Minibinder designs against bacterial single-stranded DNA-binding protein

The target was a bacterial single-stranded DNA-binding protein, which coats exposed DNA strands during replication and repair. The site comprised an exposed strand edge and the neighbouring sheet face, where hydrophobic side chains lay among charged ones.

Target sequence: MLNRVVLIGRLTKDPELRYTQSGVAISQFTLAVDRGFKNAQGNRETDFIPIKAFKGLAENCGNYLTKGKLAAVDGRIQVNSWTDQQGQKRWSTEVVAEDVRFLSPKDAGNTGNTGDSQLQPTGTNGFGHEVPFSLDDDIPF

Starting 64-residue minibinder: SYYYYDDEGEGSANVPLLGLSIKEAIRILRRLLERFRRKARKNPIYNAVVDMLERIIRRLEALQ

Computed backbone of the complex, before any changes:
């Protein structure tokens, strides 16, 4: 079975960039992706999708992406699990990027128009759940 | 399931191909590719999306 996802959206904050003890770069950021349809109030809802990148791709993300920049991501869904200090099994879902394309110029972007406060949801979006949506755009699939 | 908003916007997309056959995934990606080729005629920055989609399609075709 295929595990692939294509995402296009805007960063909610600057990427985190860090390195392991062995020097492997890791970058993490969240994409805000508007849904392709309006809800009953006439608004488009937004999904917040965690992205992780490694090595040279991570360094490029850290160098070229900032809050509000538009990016395209080609990657795979990964579910991580662990047991916390209270013995509870925990899960997180993220997209591990294989490719990222930068769709905003490095020195320009729409960062002031997106605002951080509305792009910081407290819960998991729909990666671990079936997300029904309609295709109200020009692409009838 | 997937979604993509209209050509008047920036072209945000969420296209999960999880659990699809390779043929179904290629069909969806080719429709998306046509959409972004039209956007790229108006704004060449979207050629980066076109190139990404073409690369994914080529890799999927090699798996058939």
């Amino acid at each position: 079975m295929l595990n692939r996802v294509v995402l296009i959206g805007r960063l909610t904050k600057d990427p985190e960039l860090r390195y392991t003890q062995s020097g492997v770069a890791i970058s993490q950021f969240t994409l805000a992706v508007d849904r392709g349809f309006k809800n009953a109030q006439g608004n488009r809802e937004t999904d917040f999708i965690p992205i992780k990148a490694f090595k040279g791709l991570a360094e490029n993300c850290g160098n070229y992406l900032t809050k509000g920049k538009l990016a395209a991501v080609d990657g795979r869904i990964q579910v991580n699990s662990w047991t916390d200090q209270q013995g509870q099994k925990r899960w997180s879902t993220e997209v591990v990027a294989e490719d990222v394309r930068f769709l905003s110029p490095k020195d320009a972007g729409n960062t002031g128009n997106t605002g951080d406060s509305q792009l910081q949801p407290t819960g998991t979006n729909g990666f671990g759940h079936e997300v029904p949506f309609s295709l109200d755009d020009d692409i009838p699939f | 399931s997937y979604y993509y908003y209209d050509d008047e916007g920036e072209g945000s997309a969420n296209v999960p191909l999880l659990g699809l056959s390779i043929k179904e995934a290629i069909r969806i990606l080719r429709r998306l590719l046509e959409r972004f080729r039209r956007k790229a005629r108006k704004n060449p920055i979207y050629n980066a999306v076109v190139d990404m989609l073409e690369r994914i399609i080529r890799r999927l075709e090699a798996l058939q």

All structures and binding outcomes here were computed, and none was measured in an assay.

In the starting model, the binder's second strand and the following loop paired with the backbone of target Leu2, Arg4, Val6 and Ile8, while its second helix lay across the sheet. Each design was made by editing the incumbent, the best binder up to that point.

The Arg55Lys design was examined for binding, and the prediction was a large loss relative to the starting binder. Binder Arg55, on the second helix, had sat near the like charge of target Arg101. Lysine kept that charge, yet the binder could no longer be placed reliably, which suggested that arginine's reach or broad guanidinium group mattered.

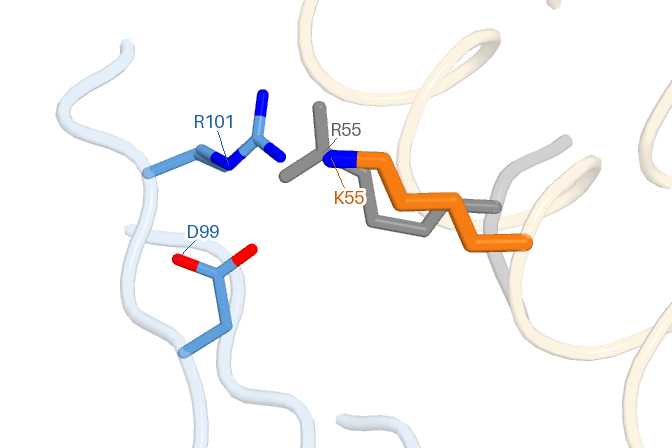
Arg55Lys beside target Asp99 and Arg101, with the old side chain gray, the new one orange and target residues blue. Here and below, any dashes link polar atoms that lie close in one sampled model; only those that persist from model to model count as bonds in the text.

Once Ile56Lys was made, the binder was expected to grip far more loosely than the incumbent. Binder Ile56, on the second helix, had rested against target Asp74. Although lysine could in principle pair with that acid, no dependable pose emerged, perhaps because the spot needed compact, nonpolar packing.

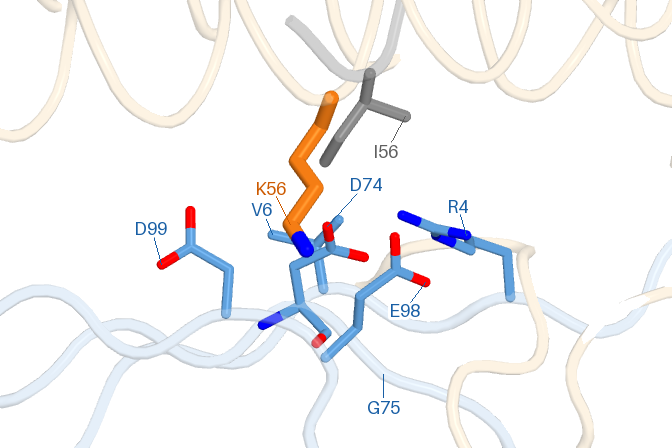
Ile56Lys laid onto the earlier pose, near target Arg4, Val6 and Asp74.

Modelling Arg35Lys suggested much poorer binding. Binder Arg35, on the first helix, had made no lasting contact with the target, so the contacts did not explain why lysine left the binder's placement uncertain.

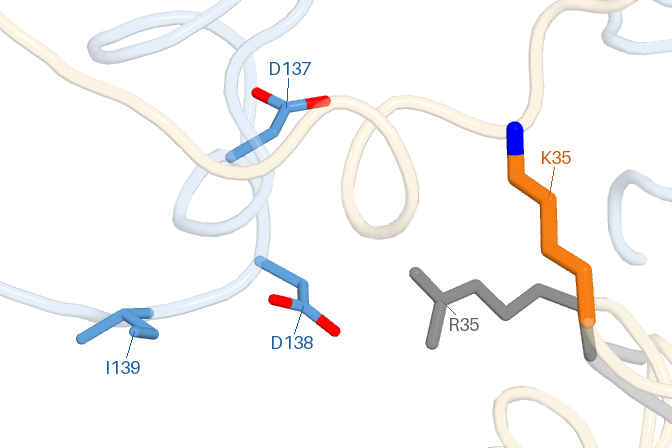
Arg35Lys with target Asp137, Asp138 and Ile139.

The Arg59Glu design's predicted grip was tighter than before, and it became the incumbent. On the second helix, binder Arg59 had formed a salt bridge with target Glu98 while lying close to target Arg4. Glutamate reversed the arrangement, bridging to Arg4 and sitting near the like charge of Glu98, so Arg4 appeared to be the more useful partner. The pose also shifted, bringing binder Tyr5 against target Gly36 and Arg44, and binder Met52 against target Asp99.

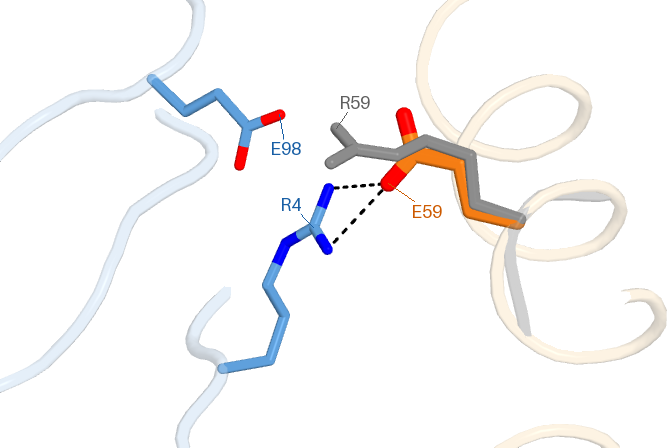
Arg59Glu with target Arg4 and Glu98, the old binder laid onto the new pose.

For Ser12Arg, the computed result was a large loss of binding relative to the incumbent. Binder Ser12, on the second strand, had hydrogen-bonded to the backbone of target Asp34. Arginine gave no trustworthy pose, and may have been too long to stand in for a small hydroxyl so close to the target's main chain.

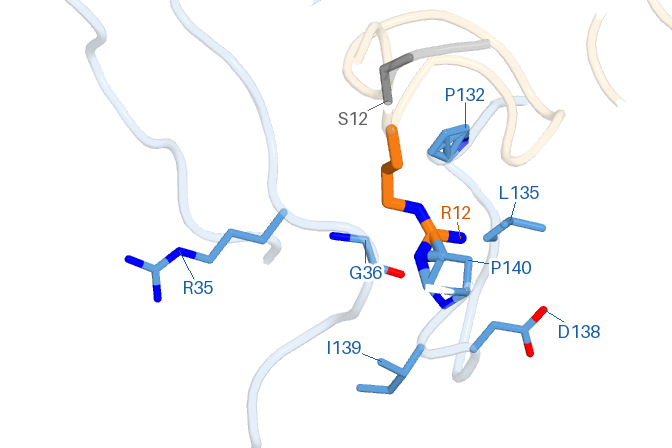
Ser12Arg with target Arg35, Gly36, Leu135 and Asp138.

With Asp7Glu in place, the binder was predicted to hold far more loosely. Binder Asp7 lay in a loop with no stable target contact. Lengthening it by one methylene left the complex poorly defined, for no reason evident at the interface.

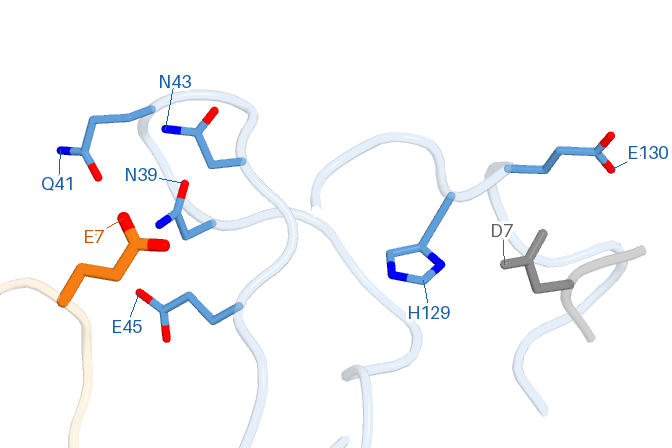
Asp7Glu laid onto the earlier pose, near target Asn39, Gln41, Asn43 and Glu45.

Modelling Ser12Thr/Asn14Arg suggested better binding, and both second-strand edits were carried forward. Binder Thr12 kept serine's hydrogen bond to the backbone of target Asp34. Binder Arg14 kept asparagine's packing against target Leu7, reached target Ile49 and formed a salt bridge with target Asp47. As the pose shifted, binder Tyr4 took over from Tyr3 in touching target Arg35 and hydrogen-bonding to Asp47. Arginine's long stem and charged tip plausibly suited this partly hydrophobic, partly acidic patch, but neither edit was tested alone.

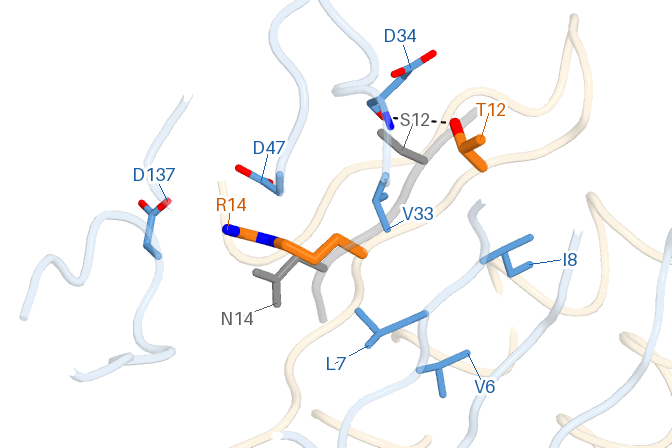
Ser12Thr/Asn14Arg with target Leu7, Ile8, Asp34 and Asp47.

The Tyr4Phe design's modelled grip was far looser than before. Binder Tyr4, on the first strand, had lain against target Val33, Asp34 and Arg35 and hydrogen-bonded to target Asp47. Phenylalanine retained the ring but yielded no reliable pose, pointing to a role for the hydroxyl.

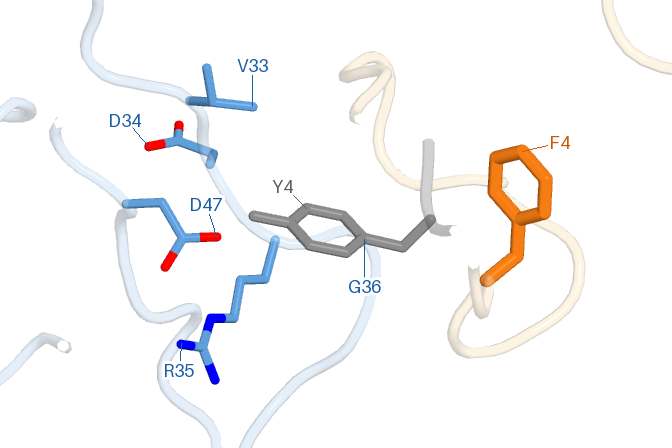
Tyr4Phe laid onto the earlier pose, with target Val33, Asp34, Arg35 and Asp47.

Binding was computed for Tyr46Phe/Arg55Trp, and the result was a large loss. On the second helix, binder Tyr46 had only grazed target Leu70 and Leu103, whereas binder Arg55 by now bridged to target Asp74 and Asp99, despite nearby target Arg4 and Arg101. The edited binder could not be placed with confidence. Losing those salt bridges to a bulky, neutral ring was a likely cause, though the two edits were not separated.

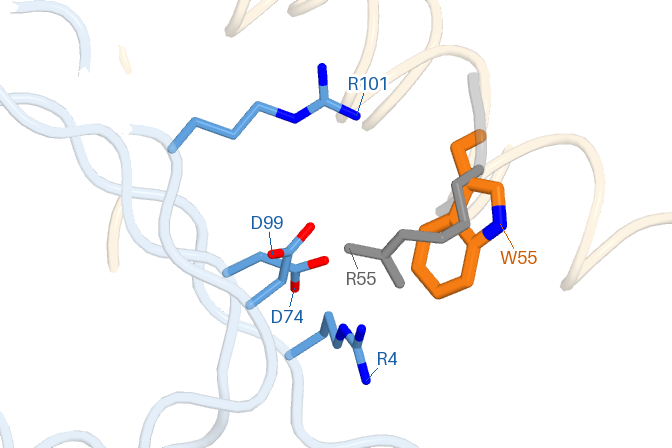
Arg55Trp with target Arg4, Asp74, Asp99 and Arg101.

Once Glu34Arg was made, the expected grip was far weaker than the incumbent's. Binder Glu34, on the first helix, had no consistent partner on the target, and the contacts gave no account of why reversing its charge made the pose uncertain.

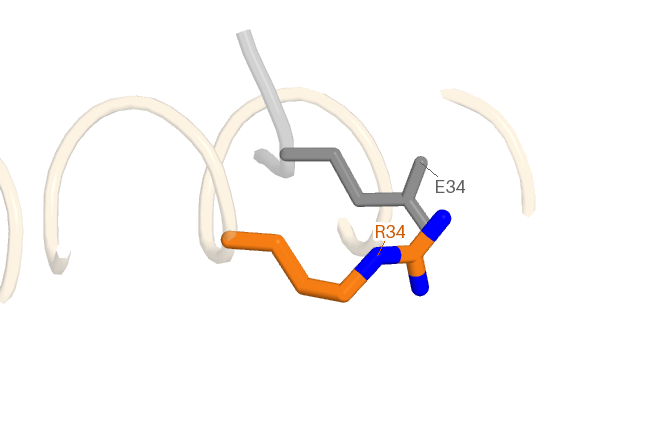
Glu34Arg laid onto the earlier pose, with no target residue close enough to draw.

Modelling Tyr5Phe/Pro16Val suggested much poorer binding. Binder position 5, on the first strand, made no steady contact before or after. On the second strand, binder Pro16 had brushed target Arg4 and Val5, and valine settled against Val5. Binder Arg14 gained some packing, but binder Tyr4 lost its hydrogen bond to target Asp47, and binder Glu10 stopped packing against target Arg10 and Leu70. Those losses may have outweighed the gains, although neither edit could be blamed alone.

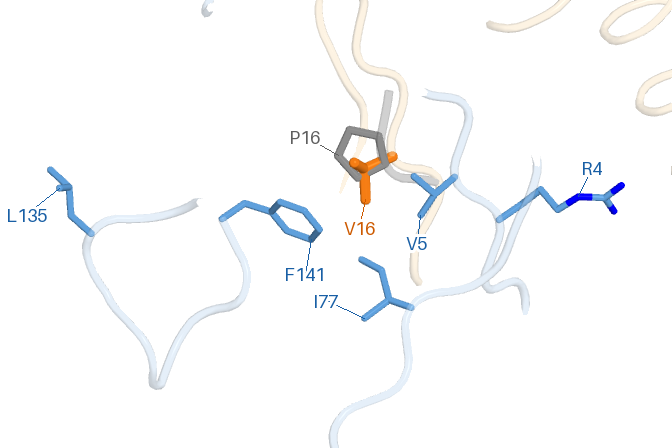
Pro16Val with target Arg4, Val5, Ile77 and Phe141.

The Thr12Val design's predicted grip was looser than before. Valine matched threonine's shape but lacked the hydroxyl that had bonded to the backbone of target Asp34, and it only skimmed that residue and target Ile8. The pose moved, and binder Tyr4 lost its bond to target Asp47. Together with the arginine result, this argued for a small hydroxyl side chain here.

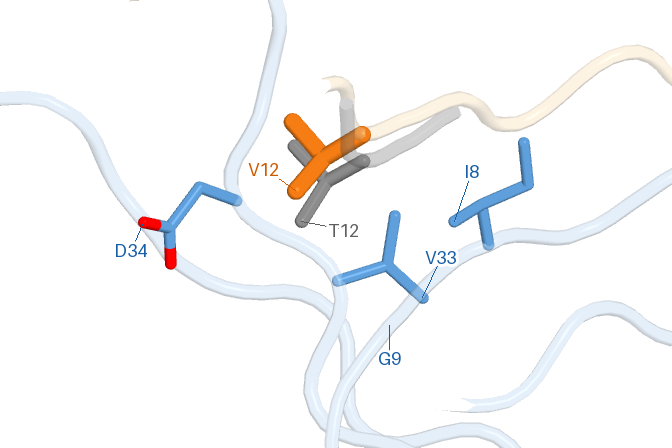
Thr12Val with target Ile8, Gly9, Val33 and Asp34.

For Pro16Gly, the predicted result was a large loss relative to the incumbent. Like proline, glycine touched target Arg4 and Val5 only lightly, and it also grazed target Phe141. The shifted pose added some contacts but separated binder Arg14 from target Leu7 and broke the bond between binder Tyr4 and target Asp47. Glycine's flexibility may have loosened the pairing strand.

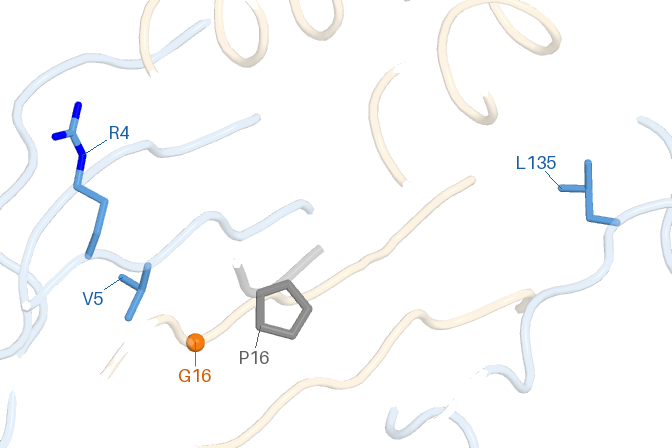
Pro16Gly with target Arg4, Val5 and Leu135.

After Tyr4Ile, the binder was expected to grip far more loosely than the incumbent. Isoleucine kept neither tyrosine's packing along target Val33 to Arg35 nor its bond to target Asp47, and the pose shifted. Hydrophobic bulk alone seemed insufficient.

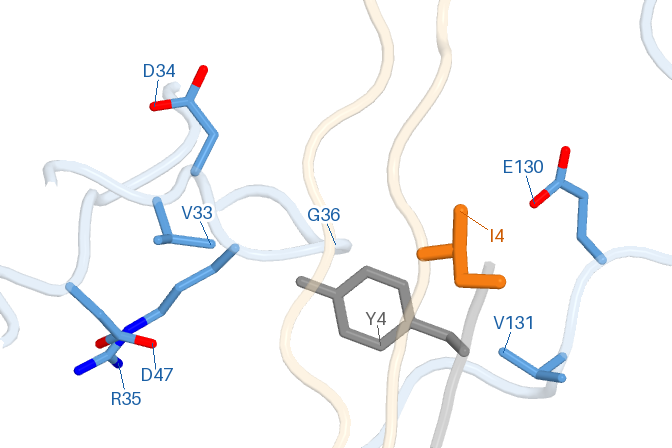
Tyr4Ile with target Val33, Asp34, Arg35 and Asp47.

Modelling Tyr4Asn suggested much weaker binding. Asparagine held none of tyrosine's contacts, and in the altered pose binder Glu10 and Ile45 also lost packing. The amide could donate a hydrogen bond, but was probably too short to reach target Asp47.

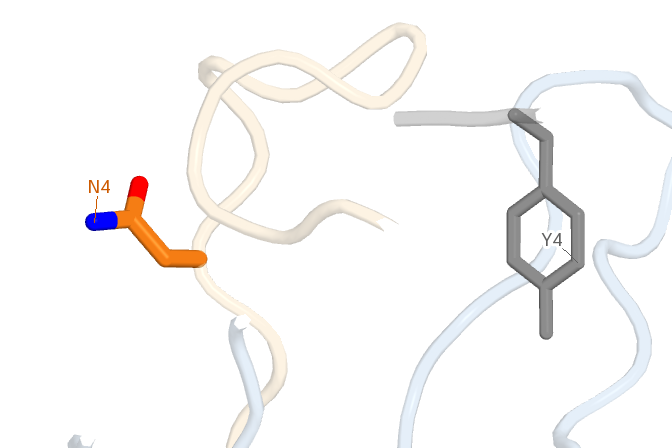
Tyr4Asn with the old binder laid onto the new pose and no target residue near enough to draw.

The Tyr4Asp design's computed grip was far looser than before. In a shifted pose, aspartate touched target Arg35 and hydrogen-bonded to the backbone of target Gly36, but gave up tyrosine's contacts with target Val33, Asp34 and Asp47. Taken together, the replacements implied that this position needed both the ring and its hydroxyl.

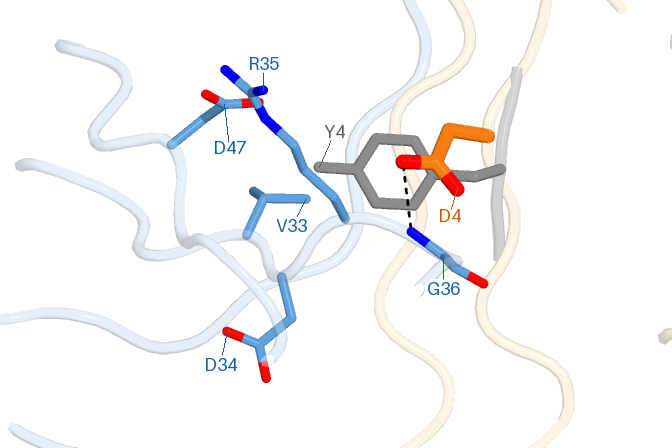
Tyr4Asp with target Val33, Arg35, Gly36 and Asp47.

Binding was examined for Glu59Val, and the prediction was a large loss. Valine removed the binder's salt bridge to target Arg4 and found no steady contact of its own, and the pose moved. Relief from the like charge of target Glu98 apparently did not compensate, suggesting that glutamate had contributed more than the mere removal of arginine.

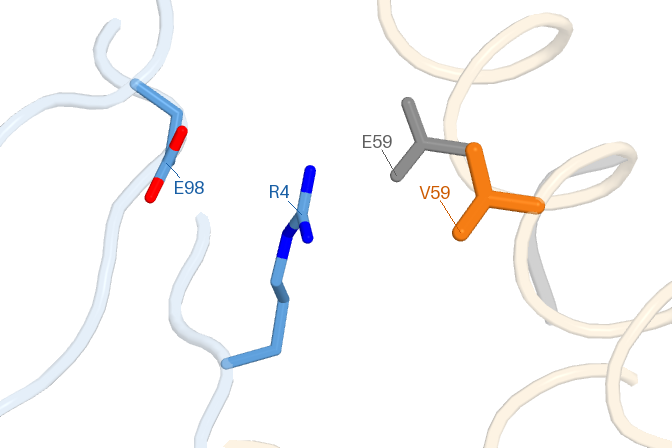
Glu59Val with target Arg4 and Glu98.

Once Ala48Asp was made, the binder was predicted to grip more loosely than the incumbent. Binder Ala48, on the second helix, had rested against target Arg101 and hydrogen-bonded to it through the backbone. Aspartate kept the packing and gained a salt bridge, but lost the hydrogen bond. The new charge pair may not have repaid the cost of stripping water from the carboxylate.

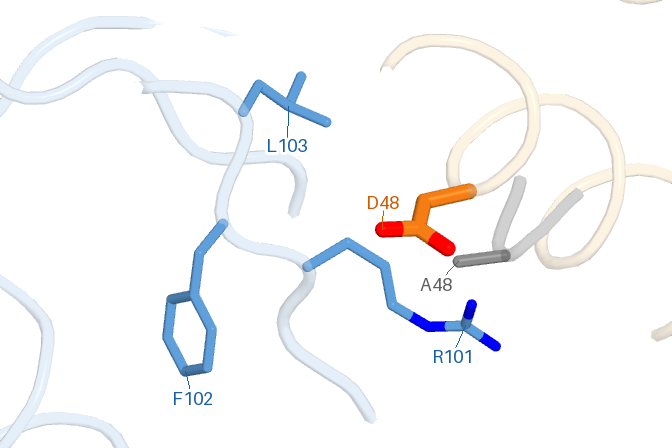
Ala48Asp with target Arg101, Phe102 and Leu103.

Modelling Pro16Asn suggested better binding, and the edit was kept. Where proline had made only glancing contact, asparagine packed against target Val5. Binder Arg14 also reached target Phe141 and binder Leu18 met target Ile77, although binder Ala48 lost its backbone bond to target Arg101. Valine had also reached Val5 in an unsuccessful design, so the gain may have depended on how the neighbouring residues settled as well.

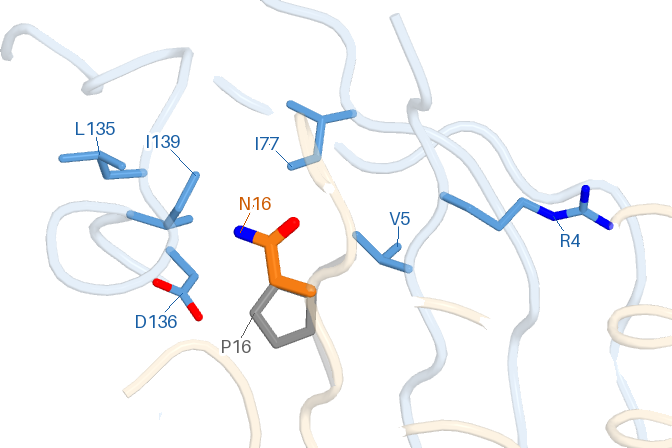
Pro16Asn with target Arg4, Val5 and Ile77.

The best design overall carried Ser12Thr/Asn14Arg/Pro16Asn/Arg59Glu. It was predicted to bind far better than the starting binder, and its interface was modelled with confidence.

Final sequence: SYYYYDDEGEGTARVNLLGLSIKEAIRILRRLLERFRRKARKNPIYNAVVDMLERIIRELEALQ

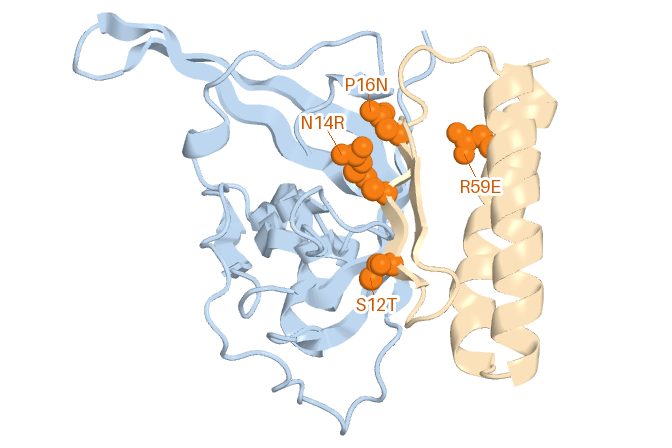
The whole final complex, with the target pale blue, the binder pale orange and side chains that differ from the start as orange spheres.

The predictions favored a binder whose Ala13, Val15, Leu17 and Gly19 paired with the target's backbone, while its Phe36, Ile45, Val49, Met52 and Leu53 covered the nonpolar surface around target Val6, Ile8, Ala72 and Leu103, though none of these positions was varied. Around that core they favored tyrosine at binder position 4 against target Val33 to Arg35, a small hydroxyl at 12 for the backbone of target Asp34, arginine at 14 (tested only with Thr12) for target Asp47, and asparagine at 16 against target Val5. On the second helix they favored alanine at 48, isoleucine at 56, arginine at 55 for target Asp74 and Asp99, and glutamate at 59 for target Arg4 and Arg76.

They weighed against replacing binder Tyr4 or Arg55, dropping the hydroxyl at 12, putting glycine at 16, removing the acid at 59, and introducing aspartate at 48 or lysine at 56. Even binder Asp7, Glu34 and Arg35, which made no steady target contact, were predicted to be better left in place than given the edits tried.